Fitting a nanobody to a PaaI family thioesterase

A surface that mixes charged side chains, hydrophobic helix faces and exposed loop backbone poses a chemical problem: a binder must cover the greasy parts while making up for the water it strips from the polar ones. Here that surface belongs to a PaaI family thioesterase from Acidobacteriota, and the binder is a 118-residue nanobody. Every structure and outcome below is a computed prediction, not a laboratory measurement.

Target sequence: MEGTIMNDLKEKALEIFRRVPYINLLQMELIEVKPGAATLELKIRDELKQPQGLLHGGAISSLIDTATAFAAATMLENGENAFTSNLTVHFLRSVKEGKVICKAKVIKSGKRLITVSADVLNESDELVATSLTSYSRN

Starting nanobody: EVQLQASGGGLVQPGGSLRLSCAASGITISSYSMSWYRQAPGKQREVVATILSSGSTQYQDSVEGRFTISRDMAKNTVYLQMNSLKPEDTAVYFCNALNLFNINDNYWGQGTQVTVSS

Co-folded model of the target and the binder:
Amino acid sequence: MEGTIMNDLKEKALEIFRRVPYINLLQMELIEVKPGAATLELKIRDELKQPQGLLHGGAISSLIDTATAFAAATMLENGENAFTSNLTVHFLRSVKEGKVICKAKVIKSGKRLITVSADVLNESDELVATSLTSYSRN
Amino acid sequence: EVQLQASGGGLVQPGGSLRLSCAASGITISSYSMSWYRQAPGKQREVVATILSSGSTQYQDSVEGRFTISRDMAKNTVYLQMNSLKPEDTAVYFCNALNLFNINDNYWGQGTQVTVSS
């Protein structure tokens, strides 16, 4: 039962990944999705770097926004939507090459707001950024 | 309840045309990514064409240039115009509605049979 539910969620998320132009523009990849959580990764490409050669904070923020959206979406009922109301990112470590992994986890799924934390890690499992994001459900 | 009613299938000769319709109730199609899928006997279901809520379209390589997905918001209906039909297009065609903002909000219609044979 749980394994079947997890496979179903990943298949649904992959259909969304295939269809959303922004996800494909950044080439974000889905690693895992489960109730209340999502893990995405992003390979660092020259187009995603700021002028000093480091991964742009906007790219990191985009990865966080996408991962937390998938985590929040697992909490929604049919016909509901959730939209980002706040995105707060603390940038803690620069990263130059390789890839980053974003792990998003729902902290609370309230009636009006879903609160999601996310950590972004480099390939050495060091914390690159951390965030708290809120979604308005309607 | 949400219903997606697909229709317009039939038997046609190679080179012929068909227009499939998917009438939706219980949802507003402008809020969904609408797709046509097909499944041939013994094969897995595959996406053929998609129209996003923005109106942007996406096509499988094998049908691009021959098939056109469109929608009529007033009738809450999605269409697939299929031209230059080939035997390999023979399949059951299904309509799908997927909310790109809600992973749990996904609906499938009953299929309509398309058969292309001489």

Numbering runs sequentially along each chain and follows no antibody scheme. Each mutant is compared with the parent, the best design so far.

Which is predicted to bind more strongly, the parent or a mutant changing CDR3 asparagine 106, which has no steady target contact, to aspartate? The mutant appears stronger and becomes the parent. Asp106 forms a salt bridge with target Lys12, which probably outweighs the lost packing of binder Leu98 against target Glu15.

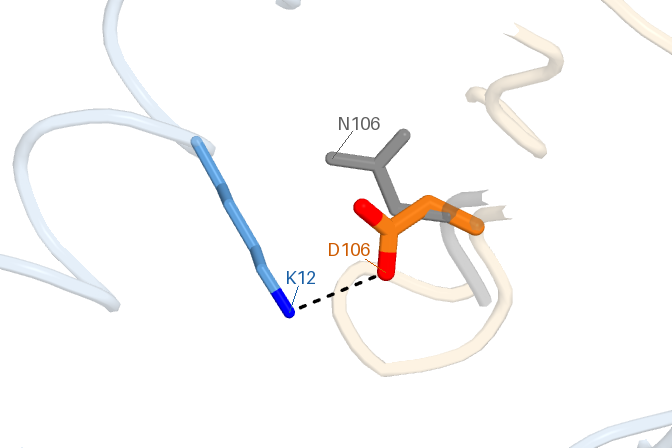
Asparagine 106 to aspartate beside target Lys12, with the old side chain gray, the new one orange and the target blue. In every panel, a dashed line is a polar contact in that particular model; the text counts only contacts that most of the models share.

Does aspartate 105 to serine improve, impair or maintain predicted binding, given that this CDR3 residue rests against target Asn78 and hydrogen-bonds to the Gly79 backbone? It is predicted to impair binding, so the parent stays. Serine keeps the backbone bond and trades packing for a hydrogen bond to Asn78, which may not repay the loss of size or charge.

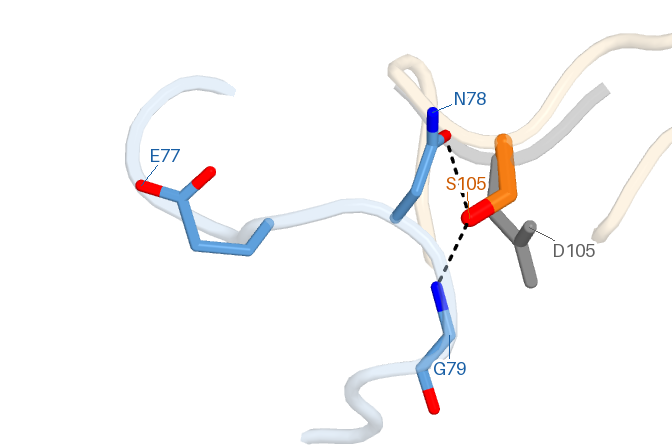
Aspartate 105 to serine, with target Glu77, Asn78 and Gly79.

How does predicted affinity respond to serine 35 to glycine with asparagine 104 to glutamine? In the parent, CDR1 Ser35 hydrogen-bonds to target Arg19, and CDR3 Asn104 to the backbone of target Thr74 and Leu76. Predicted affinity falls. Gly35 loses its contact, Gln104 keeps only the Thr74 bond, and binder Gln58 releases the Arg19 backbone. Either substitution could be responsible, and neither is kept.

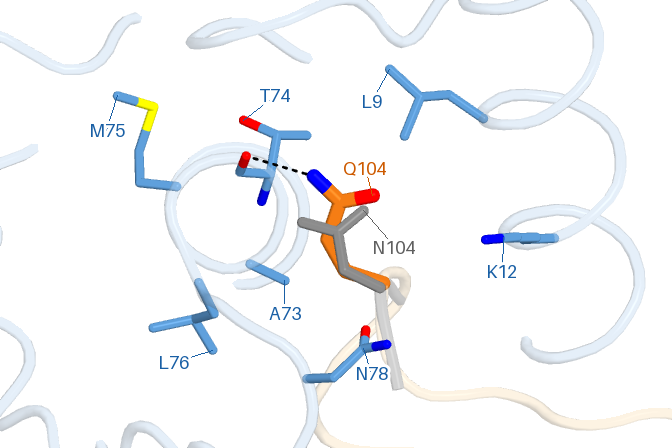
Asparagine 104 to glutamine, with target residues including Thr74 and Leu76.

Should leucine 52 to isoleucine with aspartate 105 to glutamate be avoided? Leu52, in CDR2, lies against target Pro21, while Asp105 meets target Asn78 and Gly79. No, the pair boosts predicted binding and is carried forward. Ile52 packs against target Arg19, Glu105 preserves the loop contacts, and binder Gln58 shifts its backbone bond to target Arg18. Binder Asp106 trades its salt bridge for packing and Tyr37 loses its bond to target Glu15, so the contacts do not clearly explain the gain.

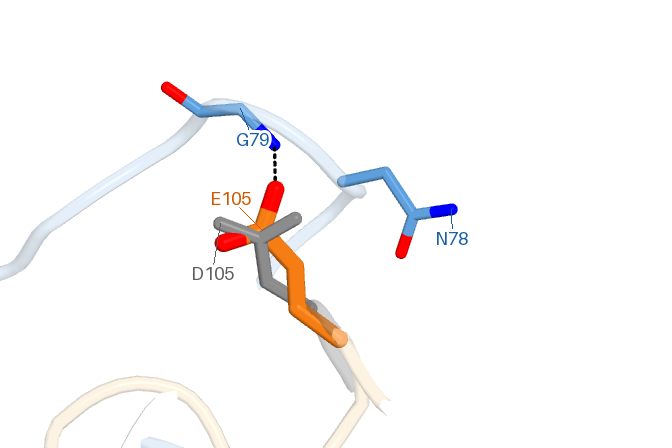
Aspartate 105 to glutamate, with target Asn78 and Gly79.

Is serine 33 to isoleucine with tyrosine 107 to glycine good or bad for predicted binding? CDR1 Ser33 hydrogen-bonds to target Arg19, and CDR3 Tyr107 grazes target Asn78. The pair is predicted to be very bad and is dropped. Ile33 packs against target Ile16 and Arg19, Gly107 makes no steady contact, and binder Leu100 and Ile103 lose their respective contacts with Arg19 and Ile16. A missing hydrogen bond or a floppier CDR3 could be the cause.

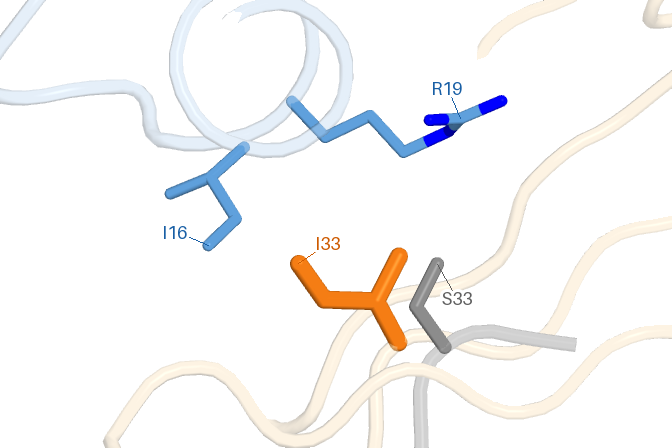
Serine 33 to isoleucine, with target Ile16 and Arg19.

Which ranks higher, the parent or a CDR3 mutant with leucine 98 to valine and phenylalanine 101 to histidine? Leu98 sits against target Ile16, and Phe101 brushes target Ala73, Leu76 and Asn81. The parent is predicted to bind more strongly and remains. Val98 packs against target Arg19 instead, while His101 stays peripheral. New hydrogen bonds appear elsewhere, but perhaps cannot offset the reduced hydrophobic bulk.

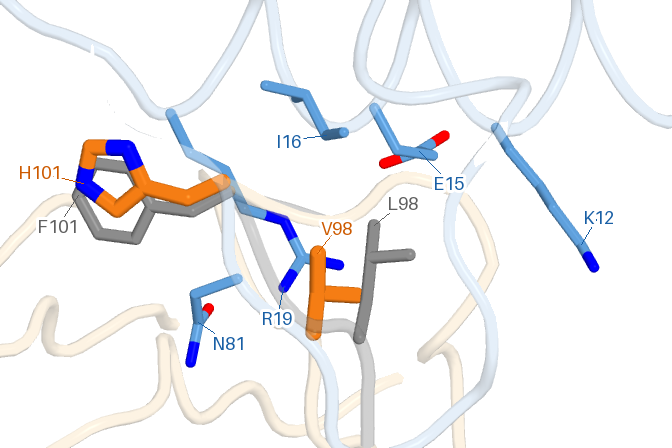
Leucine 98 to valine and phenylalanine 101 to histidine, with target residues including Ile16, Arg19 and Asn81.

Is binding expected to improve, suffer or hold with serine 35 to alanine and glutamate 105 to leucine? Ser35 bonds to target Arg19, and Glu105 meets target Asn78 and Gly79. Predicted binding suffers badly, and the parent stands. The mutant has no reliably modelled position on the target, so the cost of removing two polar groups is only a plausible explanation.

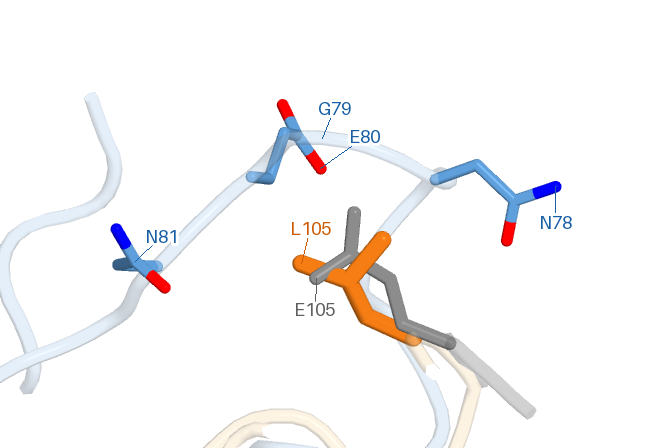
Glutamate 105 to leucine, with target Asn78, Gly79, Glu80 and Asn81.

What happens to predicted affinity with isoleucine 52 to leucine and isoleucine 103 to threonine? Ile52 touches target Arg19, while CDR3 Ile103 nestles among target Leu9, Lys12, Ala13, Ile16, Ala73 and Thr74. Predicted affinity falls steeply, no dependable complex emerges, and the pair is discarded. Since earlier parents tolerate Leu52, suspicion falls on the smaller, polar threonine in a largely hydrophobic pocket, though it is not tested alone.

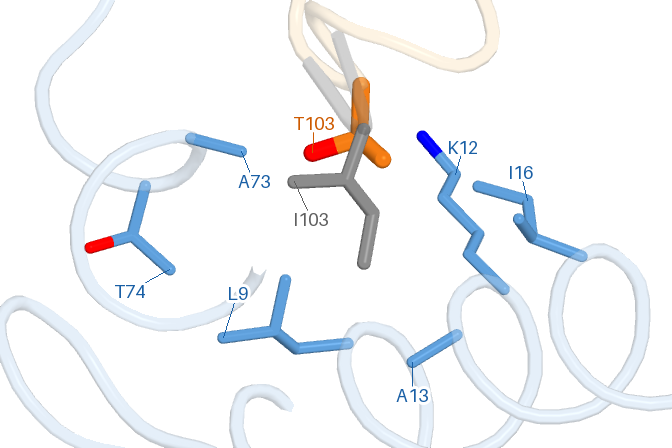
Isoleucine 103 to threonine among target Leu9, Lys12, Ala13, Ile16, Ala73 and Thr74.

Should a designer avoid asparagine 104 to glutamine with tyrosine 107 to glutamine? Asn104 bonds to the backbone of target Thr74 and Leu76, and Tyr107 lightly touches target Asn78. Yes, predicted binding drops sharply, and the parent stays. The mutant's placement is too uncertain to read contacts from. Gln104 has now appeared in two losing pairs, which is suggestive but does not isolate it.

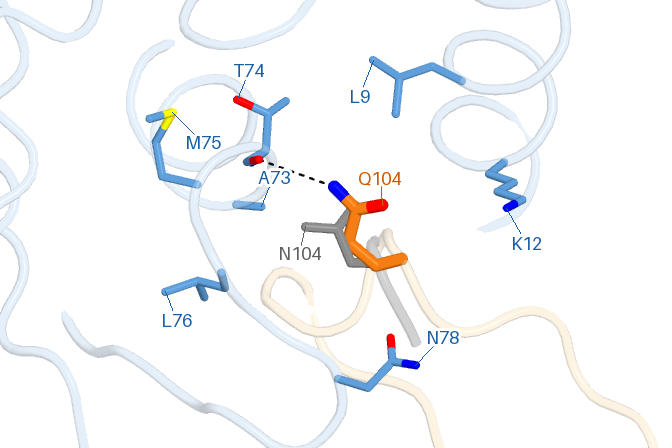
Asparagine 104 to glutamine, with target residues including Thr74, Leu76 and Asn78.

Is it good or bad to change both serine 33 and serine 35 to tryptophan, when each hydrogen-bonds to target Arg19? It is very bad for predicted binding, and both serines stay. No convincing bound arrangement is found. Two bulky rings probably crowd the space that the arginine occupies.

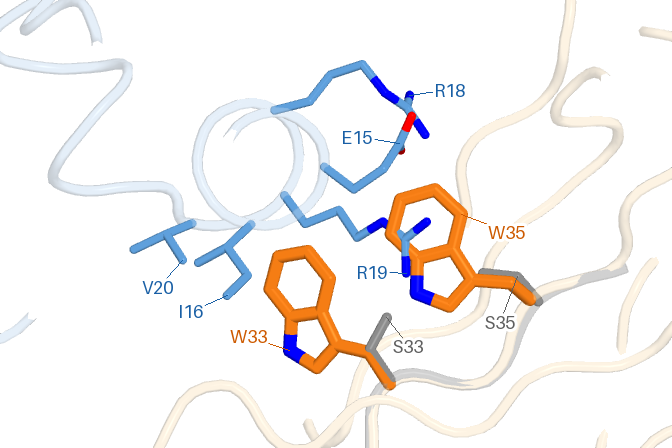
Serines 33 and 35 to tryptophan, overlaid on the parent's pose, with target residues including Glu15, Ile16 and Arg19.

Which is expected to bind more strongly, the parent, whose Ile52 leans on target Arg19, or a mutant with isoleucine 52 to arginine? The parent is predicted to be far stronger and is retained. Arg52 bonds to the Arg19 backbone, but binder Gln58 loses its bond to the backbone of target Arg18. Placing a positive charge near two target arginines is probably costly.

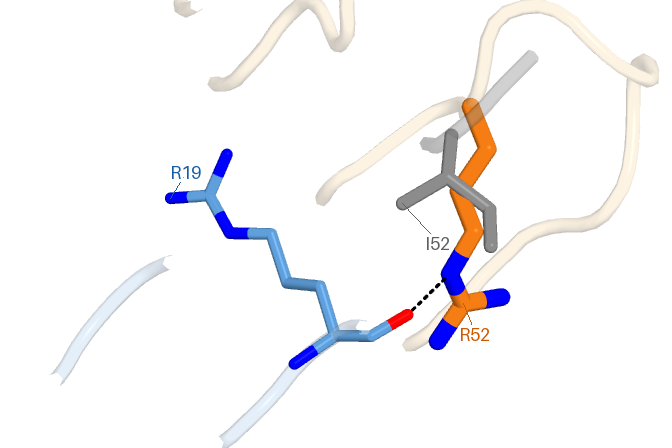
Isoleucine 52 to arginine, with target Arg19.

Would serine 35 to threonine with asparagine 102 to aspartate improve, impair or maintain predicted binding? Ser35 bonds to target Arg19, while CDR3 Asn102 rests on target Leu76 and bonds to the Glu77 and Glu80 backbone. The pair is expected to impair binding severely and is set aside, with no trustworthy complex to inspect. Threonine's methyl group may crowd the arginine, and aspartate cannot donate hydrogen bonds as asparagine's amide does.

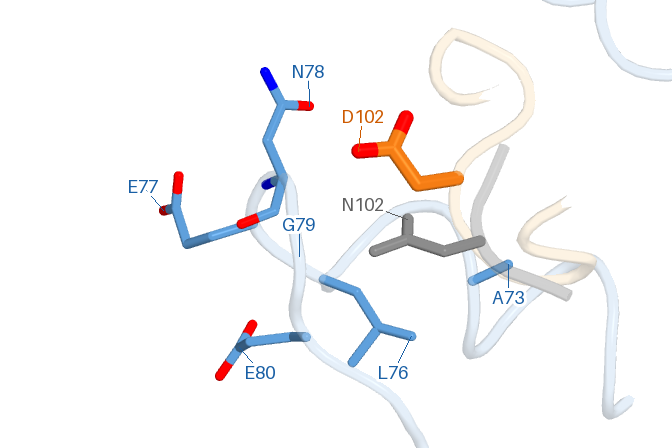
Asparagine 102 to aspartate, with target residues including Leu76, Glu77 and Glu80.

How does predicted affinity change with serine 35 to isoleucine alone, replacing a hydroxyl that bonds to target Arg19? It falls a long way, so serine remains. Ile35 packs against the arginine, which loses its hydrogen bonds to binder Ser33 and Tyr37 while gaining one to Thr50. One bulky nonpolar group seems to disturb the whole polar network.

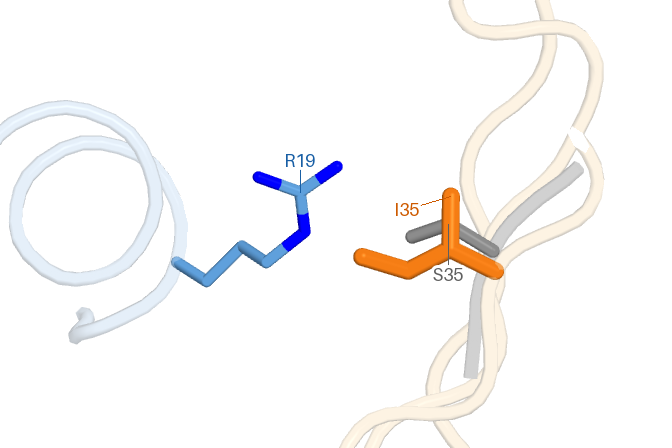
Serine 35 to isoleucine, with target Arg19.

Should threonine 28 to asparagine, at a CDR1 position with no steady target contact, be avoided? Not necessarily, since it is predicted to be about neutral, though the parent is kept. Asn28 makes no steady contact either, which probably explains the indifference.

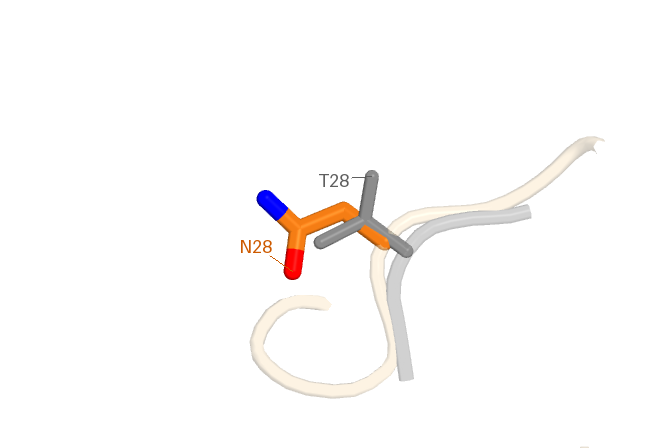
Threonine 28 to asparagine, with no target residue near enough to draw.

Are asparagine 104 to methionine and glutamate 105 to aspartate together good or bad? Asn104 bonds to the backbone of target Thr74 and Leu76, and Glu105 meets target Asn78 and Gly79. They are good for predicted binding, and both enter the parent. Met104 packs against Thr74 and Leu76, Asp105 keeps the loop contacts, and binder Asp106 regains its salt bridge with target Lys12. The new packing, the restored bridge or both may account for the gain.

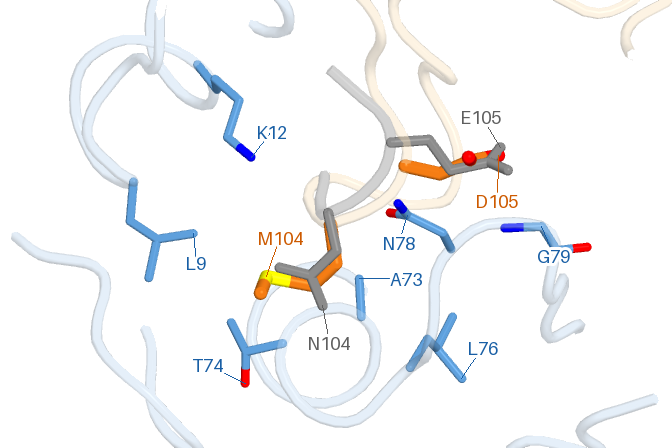
Asparagine 104 to methionine and glutamate 105 to aspartate, with target residues including Thr74, Leu76, Asn78 and Gly79.

Which is expected to bind more strongly, the parent or a mutant with leucine 100 to valine and asparagine 102 to aspartate? CDR3 Leu100 covers target Ile16 and Arg19, and Asn102 holds the target loop at Leu76, Glu77 and Glu80. The parent is favored by a wide margin and stays. The mutant cannot be placed with confidence, but shorter reach at 100 or a negative charge near the target's glutamates could be responsible.

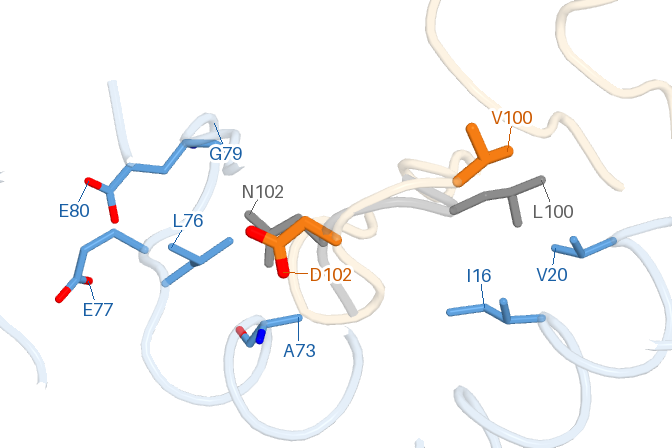
Leucine 100 to valine and asparagine 102 to aspartate, overlaid on the parent's pose, with target residues including Ile16, Glu77 and Glu80.

Does phenylalanine 101 to asparagine improve, impair or maintain predicted binding, when the ring only skims target Ala73? It improves predicted binding, and the mutant becomes the parent. Asn101 skims Ala73 too, so the contacts do not explain the result. An effect on the shape or solvation of CDR3 is possible.

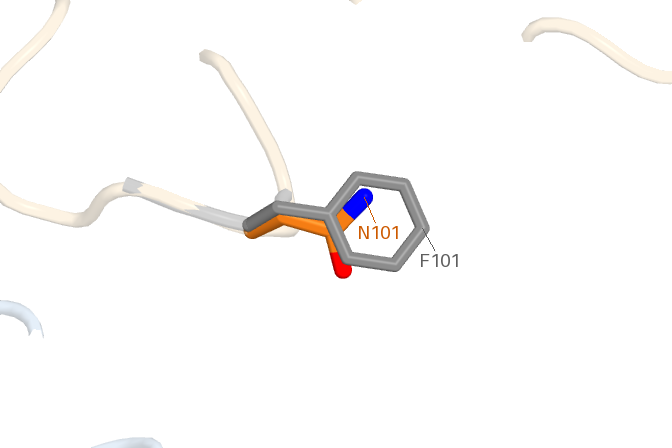
Phenylalanine 101 to asparagine, with no target residue near enough to draw.

Where does predicted affinity go with leucine 100 to tyrosine and asparagine 102 to aspartate? Leu100 now touches target Ile16, Arg19 and Val20, and Asn102 still holds the target loop. Predicted affinity drops greatly, without a credible bound structure, and the parent stands. Tyrosine may be too large, but every mutant containing Asp102 fares very poorly, making it a shared suspect that is never tested alone.

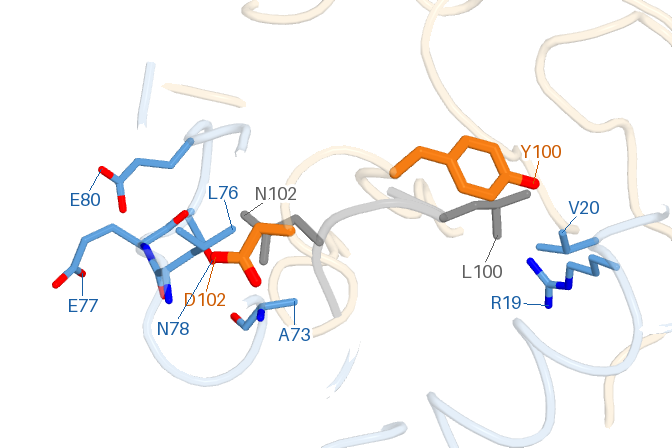
Leucine 100 to tyrosine and asparagine 102 to aspartate, overlaid on the parent's pose, with target residues including Arg19, Val20, Leu76 and Glu80.

The best design overall carries leucine 52 to isoleucine, phenylalanine 101 to asparagine, asparagine 104 to methionine and asparagine 106 to aspartate, with position 105 back at its original aspartate. It is predicted to bind far better than the starting nanobody, and its interface is modelled with confidence.

Final nanobody: EVQLQASGGGLVQPGGSLRLSCAASGITISSYSMSWYRQAPGKQREVVATIISSGSTQYQDSVEGRFTISRDMAKNTVYLQMNSLKPEDTAVYFCNALNLNNIMDDYWGQGTQVTVSS

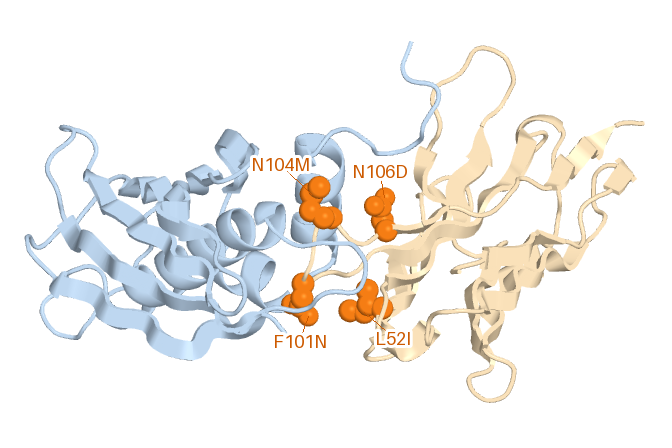
The final complex, with the target pale blue, the binder pale orange and side chains that differ from the start as orange spheres.

The predictions favor a binder that surrounds target Arg19 with hydroxyl groups, from small serines at 33 and 35 and from framework Tyr37, while Thr50 packs alongside and Gln58 bonds to target Arg18. They favor hydrophobic CDR3 side chains on the helices: Leu98 and Leu100 over target Ile16, Ile103 in the pocket, and Met104 against target Thr74 and Leu76. Polar residues suit the target's loop, with binder Asn99 bonding to Asn81, and binder Asn102 and an acidic residue at 105 bonding to the backbone. Aspartate at 106 complements target Lys12, and asparagine is preferred to phenylalanine at 101.

The clearest predicted penalties, each from a single substitution, are for isoleucine at 35, arginine at 52 and serine at 105. Paired substitutions argue less directly against bulk at 33, aspartate at 102, threonine at 103 and glutamine at 104.